An arginine on an exposed loop stood out at the chosen site, where it lay against tyrosines from the binder's framework and first loop. The target was a rhodanese domain-containing protein from Abiotrophia, possibly a single domain of it, and the binder was a 120-residue nanobody.

Target sequence: MRELADLRAVEDFKAQNPEGLVIDVRSQADYEEGHMEGALHHPEETILTDLADRDKTLPIAVYCNRGIKSRRVAQSLEAAGFSNIYNYTPGLKG

Starting nanobody: EVQLVESGGGLVQAGGSLRLSCAASGFTFPIDLMYWYRQAPGKEREWVAAISSGGIPQYADSVKGRFTISRDNSKNTVYLQMNSLKPEDTAVYYCNVDVRDPSGREIDYWGQGTQVTVSS

Folding the sequences together gives this model.
Amino acid sequence: MRELADLRAVEDFKAQNPEGLVIDVRSQADYEEGHMEGALHHPEETILTDLADRDKTLPIAVYCNRGIKSRRVAQSLEAAGFSNIYNYTPGLKG
Amino acid sequence: EVQLVESGGGLVQAGGSLRLSCAASGFTFPIDLMYWYRQAPGKEREWVAAISSGGIPQYADSVKGRFTISRDNSKNTVYLQMNSLKPEDTAVYYCNVDVRDPSGREIDYWGQGTQVTVSS
Repeated sequence: MRELADLRAVEDFKAQNPEGLVIDVRSQADYEEGHMEGALHHPEETILTDLADRDKTLPIAVYCNRGIKSRRVAQSLEAAGFSNIYNYTPGLKG
Repeated sequence: EVQLVESGGGLVQAGGSLRLSCAASGFTFPIDLMYWYRQAPGKEREWVAAISSGGIPQYADSVKGRFTISRDNSKNTVYLQMNSLKPEDTAVYYCNVDVRDPSGREIDYWGQGTQVTVSS
């Protein structure tokens, strides 16, 4: 996967990939408390099932609070055949 | 009562080694990720390493190849073997765990930290 080092990199990702997804992989409670504008919610526990029918070339950026759990998620998505995965390195707590 | 207790810090010369330990006790939830962070004077706390309950490590680029994180799940204890220490590794080292409360919110627990000082 590729690492997104800051919020500018996230905005560049969105601009370069209008069809791409930004996904919050935290818990529902964390997502409800606050999340990146426009982010979809697919917790780590369900994301592979949730995205099972998606095109494997779809650009996807994942994030969590610290960038560590989401890196593990990014690795799982790549192992499942997704070829265009990004991780937001800082996370929301940064 | 929930506690995180770091130990193993000290003064060491550049090129030396230290092994840090952190025992977690009093948790009623499964602990997945265990972390090491450090904070040097005048700097923000920064992530150093993490290890999952399955034993899969991750490292910050600044410590890859020099530091090794490990854990003993039977003791809820995480370790950080620090080799080839540099003066820039001087910091207070904290362990941390990521657990969820009953409502599903992530809660951070931090220890008091252990001082590592690397002399040139």

Residues are numbered sequentially along each chain, not by an antibody scheme. On the target, that arginine was Arg66, next to Asn65 and a basic helix carrying Ile68, Lys69, Arg71 and Arg72. Ser27 and a helix bearing Ala29, Asp30 and Glu33 formed a more acidic flank. All structures and effects described here were computed from models of the interface, not measured. Each design was made from the best one so far, called the parent sequence, and every mutation was in the binder.

The first design combined Gln58Ala in CDR2 with Arg100Pro in CDR3. Gln58 had hydrogen-bonded to the target's Arg71 and Ile68 backbone, and Arg100 had formed a salt bridge with target Glu45. The predicted effect was an impairment. Ala58 only grazed its partners and Pro100 held no lasting contact, so either loss could have been responsible.

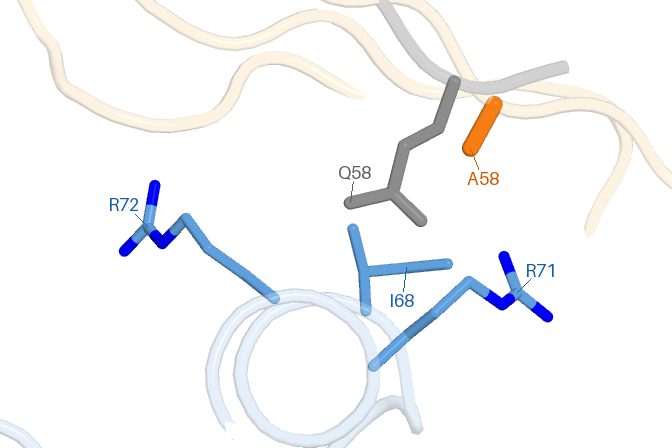
Gln58Ala near target Ile68, Arg71 and Arg72, with the old side chain gray, the new one orange and the target's residues blue. The close-ups each come from a single predicted structure, whose polar contacts are dashed; the text counts only contacts that most of the models share.

Tyr35Phe in CDR1 came with Arg105Phe in CDR3. Tyr35 had rested against the target's Arg66 and Ile68, while Arg105 had paired with target Glu33. Together, the mutations appeared to disfavor predicted binding. Phe35 kept only the Ile68 contact, and Phe105 lay against target Ala29 and Glu33 without a salt bridge. Both had shed polar groups that may have suited this charged surface.

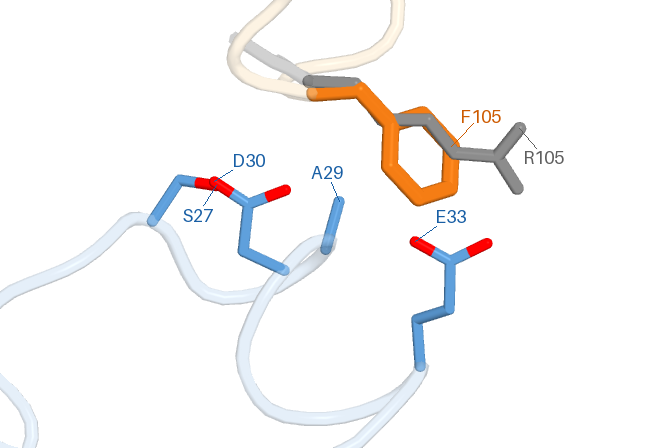
Arg105Phe near target Ser27, Ala29, Asp30 and Glu33.

Gly104Glu added a side chain where CDR3 had made a backbone hydrogen bond to target Ser27. The variant was predicted to perform worse than the parent sequence. The bond survived, but the binder's Tyr37 lost its hydrogen bond to target Arg66, and its Asp108 lost a salt bridge to target Lys93. The side chain may have nudged the binder out of position.

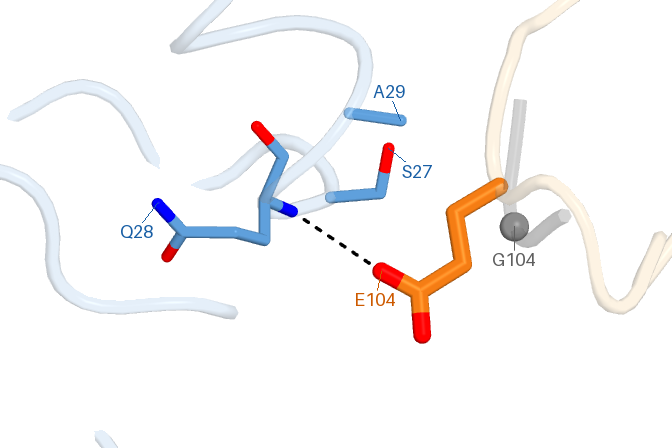
Gly104Glu near target Ser27, Gln28 and Ala29.

Asp32Val removed a CDR1 salt bridge to target Arg72, and the accompanying Gln58Asn shortened the amide that had reached target Ile68 and Arg71. The prediction was a large impairment. The model could not place the binder reliably, leaving no contacts to apportion the damage.

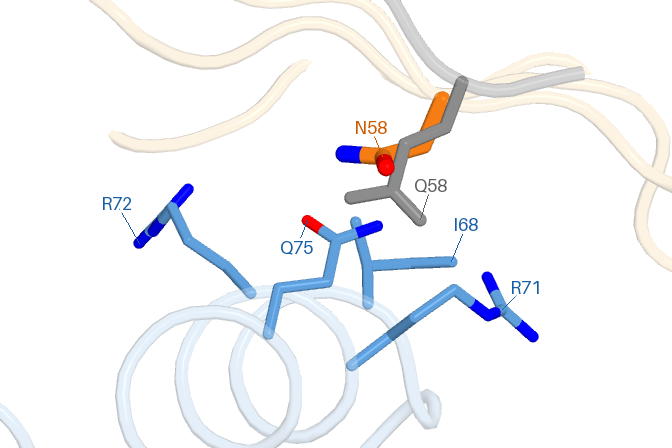
Gln58Asn near target Ile68, Arg71, Arg72 and Gln75.

Glu106Ala changed a CDR3 residue that had bonded to the target's Asn65 and paired with its Lys69, while lying close to the like-charged Asp30. Taken on its own, it appeared to weaken predicted binding. Ala106 merely brushed target Asp30, suggesting that the glutamate's polar contacts had outweighed any repulsion.

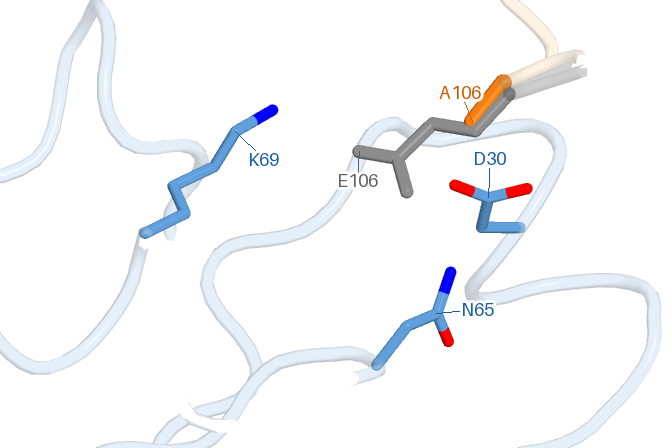
Glu106Ala near target Asp30, Asn65 and Lys69.

Pro57Thr, at a CDR2 position with no persistent target contact, was paired with Gln58Asn, again altering the partner of target Ile68 and Arg71. This design fared far worse than the parent sequence in the prediction, and no dependable pose emerged. Suspicion fell on the shorter reach of Asn58, shared by two such designs, but it was never tested alone.

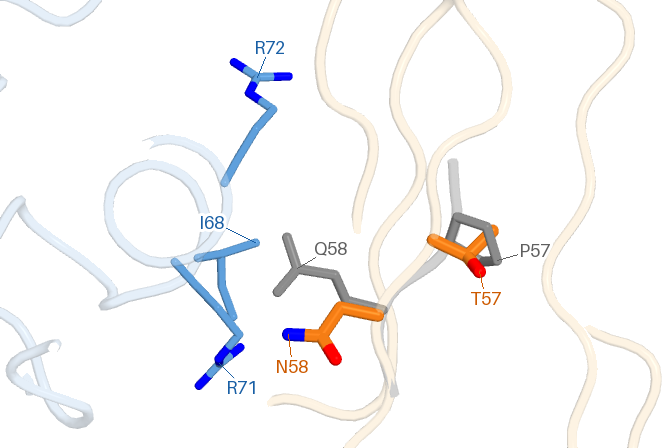
Gln58Asn and Pro57Thr laid onto the earlier design's pose, near target Ile68, Arg71 and Arg72.

Leu33Gln made a polar residue of the CDR1 leucine that had nestled against the target's Ile68, Lys69 and Arg72. The result was a large predicted improvement, and this became the parent sequence. Gln33 lay along Lys69 and hydrogen-bonded to Arg72. The binder's Asp32 switched from target Arg72 to Lys69, and its Gln58 from target Arg71 to Arg72. The gain may have come from this wider rearrangement as much as from the new amide.

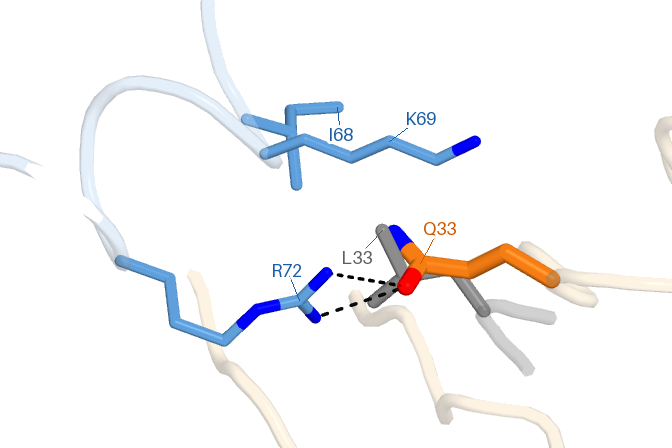
Leu33Gln near target Ile68, Lys69 and Arg72.

Ala50Phe enlarged a CDR2 residue that had scarcely reached target Ile68, while Asp108Glu lengthened a CDR3 salt-bridge partner of target Arg66. Together they appeared to disfavor binding strongly in the model, which found no trustworthy placement. Crowding by the new ring was plausible, but could not be separated from the longer acid.

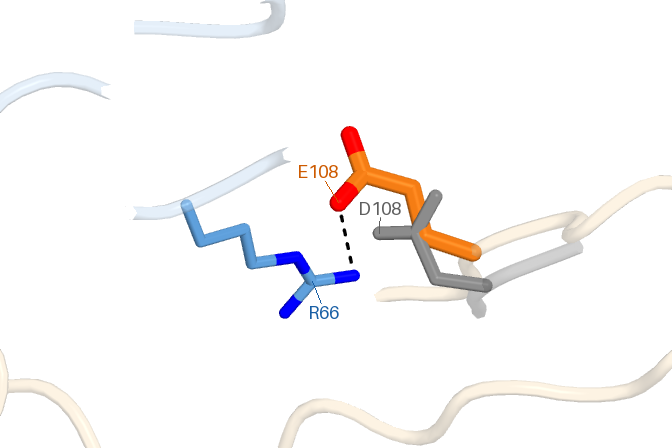
Asp108Glu near target Arg66.

Arg105Asn and Asp108Tyr replaced CDR3 residues that had formed salt bridges with target Glu33 and Arg66, respectively. The variant was predicted to outperform the parent sequence, and both mutations were carried forward. Asn105 hydrogen-bonded to the target's Asp30 and Ala29 backbone. Tyr108 bonded to target Asn65 and leaned on Arg66, against which the binder's Tyr37 now also packed. A short amide at the helix and a ring beside the arginine may have fitted more closely than the charges had, though neither could be credited alone.

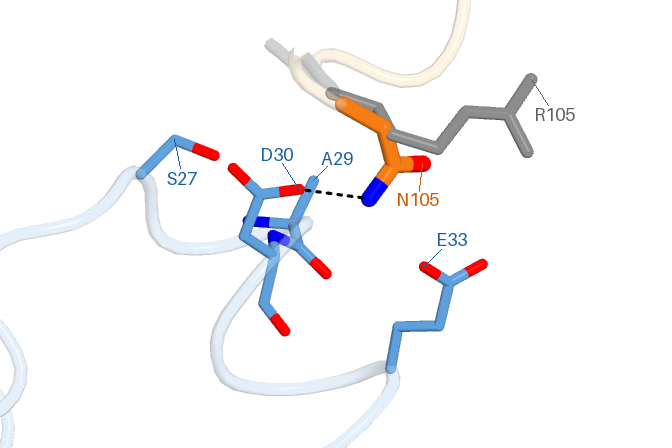
Arg105Asn near target Ser27, Ala29, Asp30 and Glu33.

Asp32Glu lengthened the acid then paired with target Lys69, and Gly104Ile added bulk at the backbone contact with target Ser27. The computed effect was a large impairment. The binder shifted, leaving Glu32 only skimming target Lys69 and Ile104 skimming target Lys93. New contacts elsewhere, including a salt bridge from binder Asp98 to target Arg66, evidently did not compensate.

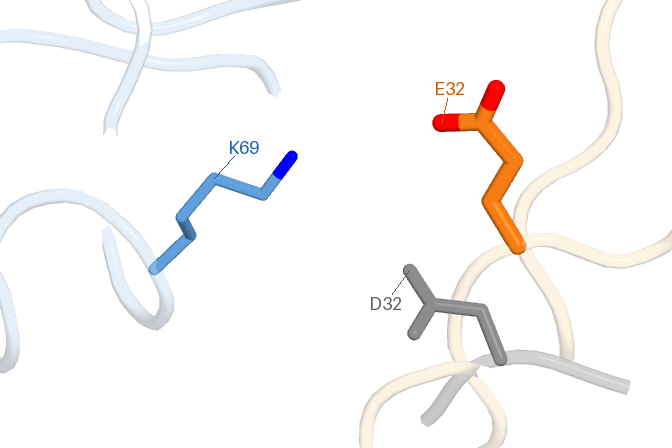
Asp32Glu near target Lys69.

Tyr35Gln removed the ring lying against target Arg66 and Ile68, and Glu106Gly removed the side chain engaging target Asn65 and Lys69. The pair appeared highly unfavorable for predicted binding, with no reliable pose. This agreed with the earlier cost of trimming Glu106, although the tyrosine's share remained unknown.

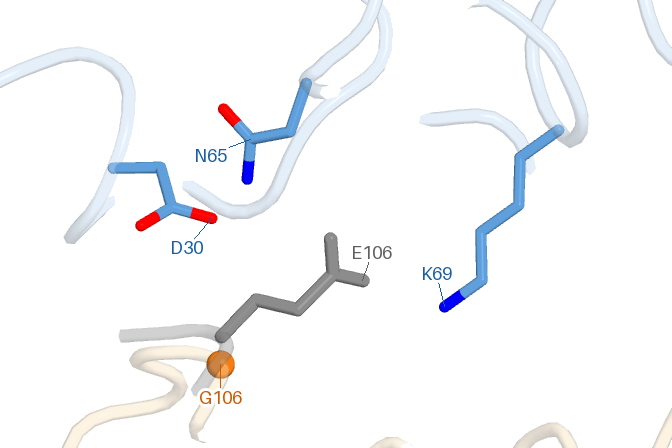
Glu106Gly laid onto the earlier design's pose, near target Asp30, Asn65 and Lys69.

Asn96Glu put a charge on a CDR3 residue that had hydrogen-bonded to target Arg66. The variant performed worse than the parent sequence in the model. Glu96 did form a salt bridge with the arginine, but the binder's Tyr35 and Tyr37 stopped packing against it. The longer side chain may have drawn it away from the rings.

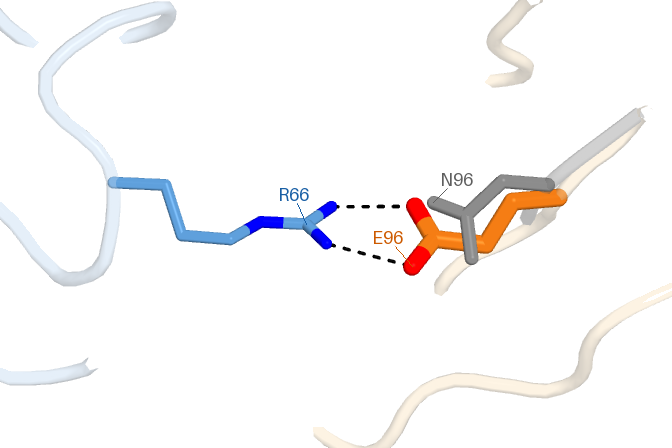
Asn96Glu near target Arg66.

Asp98Thr removed a CDR3 salt bridge to target Lys69, while Tyr108Phe removed the hydroxyl from the ring contacting target Asn65 and Arg66. A large impairment was predicted. With no credible pose, this design alone could not show which loss mattered.

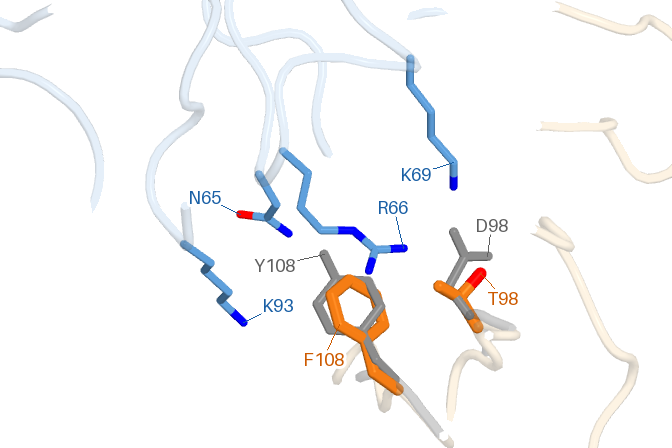
Tyr108Phe and Asp98Thr laid onto the earlier design's pose, near target Asn65, Arg66, Lys69 and Lys93.

Gly104Thr placed a small branched side chain at the backbone contact with target Ser27. By itself, it appeared to disfavor predicted binding strongly. Thr104 made no sustained contact, and the binder's Asn105 lost its bond to the target's Ala29 backbone. With glutamate and isoleucine also appearing in poorer designs, the loop probably needed glycine's small size or backbone freedom.

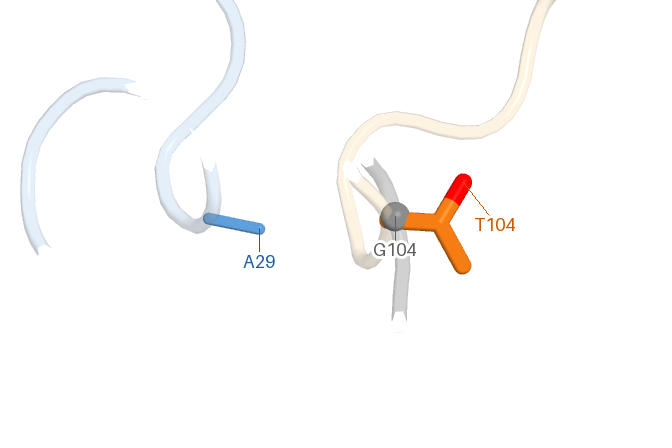
Gly104Thr near target Ala29.

Asp98Thr was then made alone, again removing the acid paired with target Lys69. The variant was predicted to do far worse than the parent sequence, and could not be positioned with confidence. This mutation was therefore enough to account for the earlier double mutant's result, leaving the effect of Tyr108Phe unresolved.

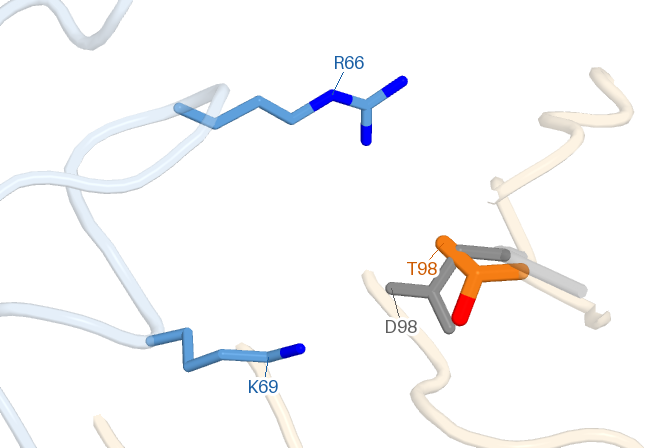
Asp98Thr near target Arg66 and Lys69.

Asp98His offered a polar ring in place of the same salt bridge to target Lys69. The predicted impairment was large, again without a settled pose. Threonine and histidine differ in shape but both lack a negative charge, which pointed to the carboxylate as the feature needed between target Arg66 and Lys69.

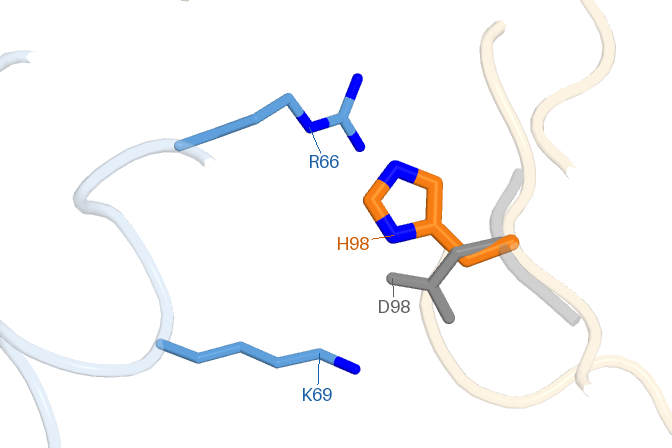
Asp98His laid onto the earlier design's pose, near target Arg66 and Lys69.

Gln33Leu restored leucine where the glutamine had touched target Lys69 and hydrogen-bonded to target Arg72. Taken on its own, it appeared to favor predicted binding, and it was kept. Leu33 packed against both residues, while the binder's Asp32 returned to target Arg72 and its Gln58 to target Arg71. The preference at position 33 had thus reversed once Asn105 and Tyr108 were present, and the contacts did not explain why.

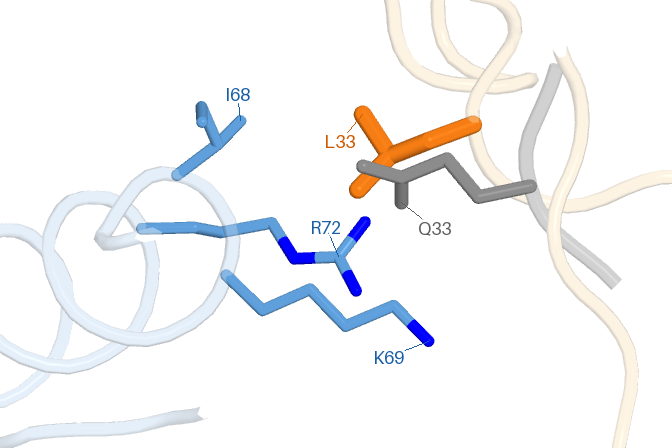
Gln33Leu near target Ile68, Lys69 and Arg72.

That design was the best overall. It differed from the start only by Arg105Asn and Asp108Tyr, had a confidently modelled interface, and was predicted to bind far better.

Final nanobody: EVQLVESGGGLVQAGGSLRLSCAASGFTFPIDLMYWYRQAPGKEREWVAAISSGGIPQYADSVKGRFTISRDNSKNTVYLQMNSLKPEDTAVYYCNVDVRDPSGNEIYYWGQGTQVTVSS

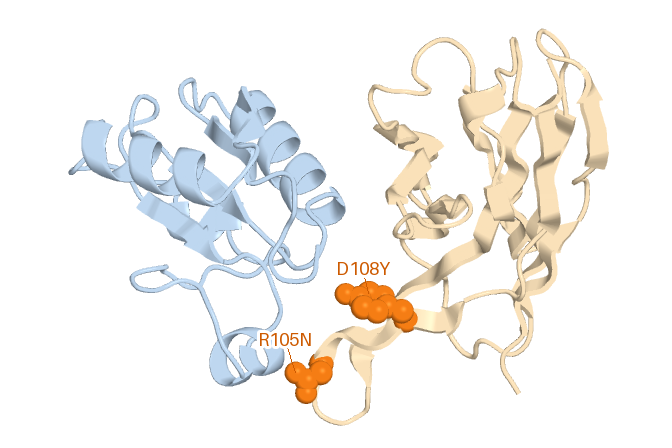
The final complex, with the target pale blue, the binder pale orange and the side chains that differ from the start as orange spheres.

The predictions favored a binder built around the target's Arg66 and Lys69. The clearest requirements in the binder were an acid at Asp98, which paired with both in the final model, and Glu106, which reached target Asn65 and Lys69. Target Arg66 was best served by the binder's Tyr35, Tyr37 and Tyr108 packing against it, with a neutral Asn96 supplying a hydrogen bond. Along the target's basic helix, the favored design kept the binder's Trp47 against Ile68, Asp32 at Arg72 and Gln58 at Arg71, though the last two were only changed alongside other mutations. Binder position 33 accepted leucine or glutamine, depending on the rest of the sequence. On the acidic flank, the models favored the binder's Gly104 at target Ser27 and Asn105 at target Ala29 and Asp30, with its Arg100 retained at target Glu45.

The predictions argued against adding a side chain at binder position 104, removing the acids at 98 or 106, and, less conclusively, shortening Gln58. They also cautioned against adding charge simply because the target offered its opposite, since a new salt bridge to Arg66 came with lost aromatic packing and weaker predicted binding.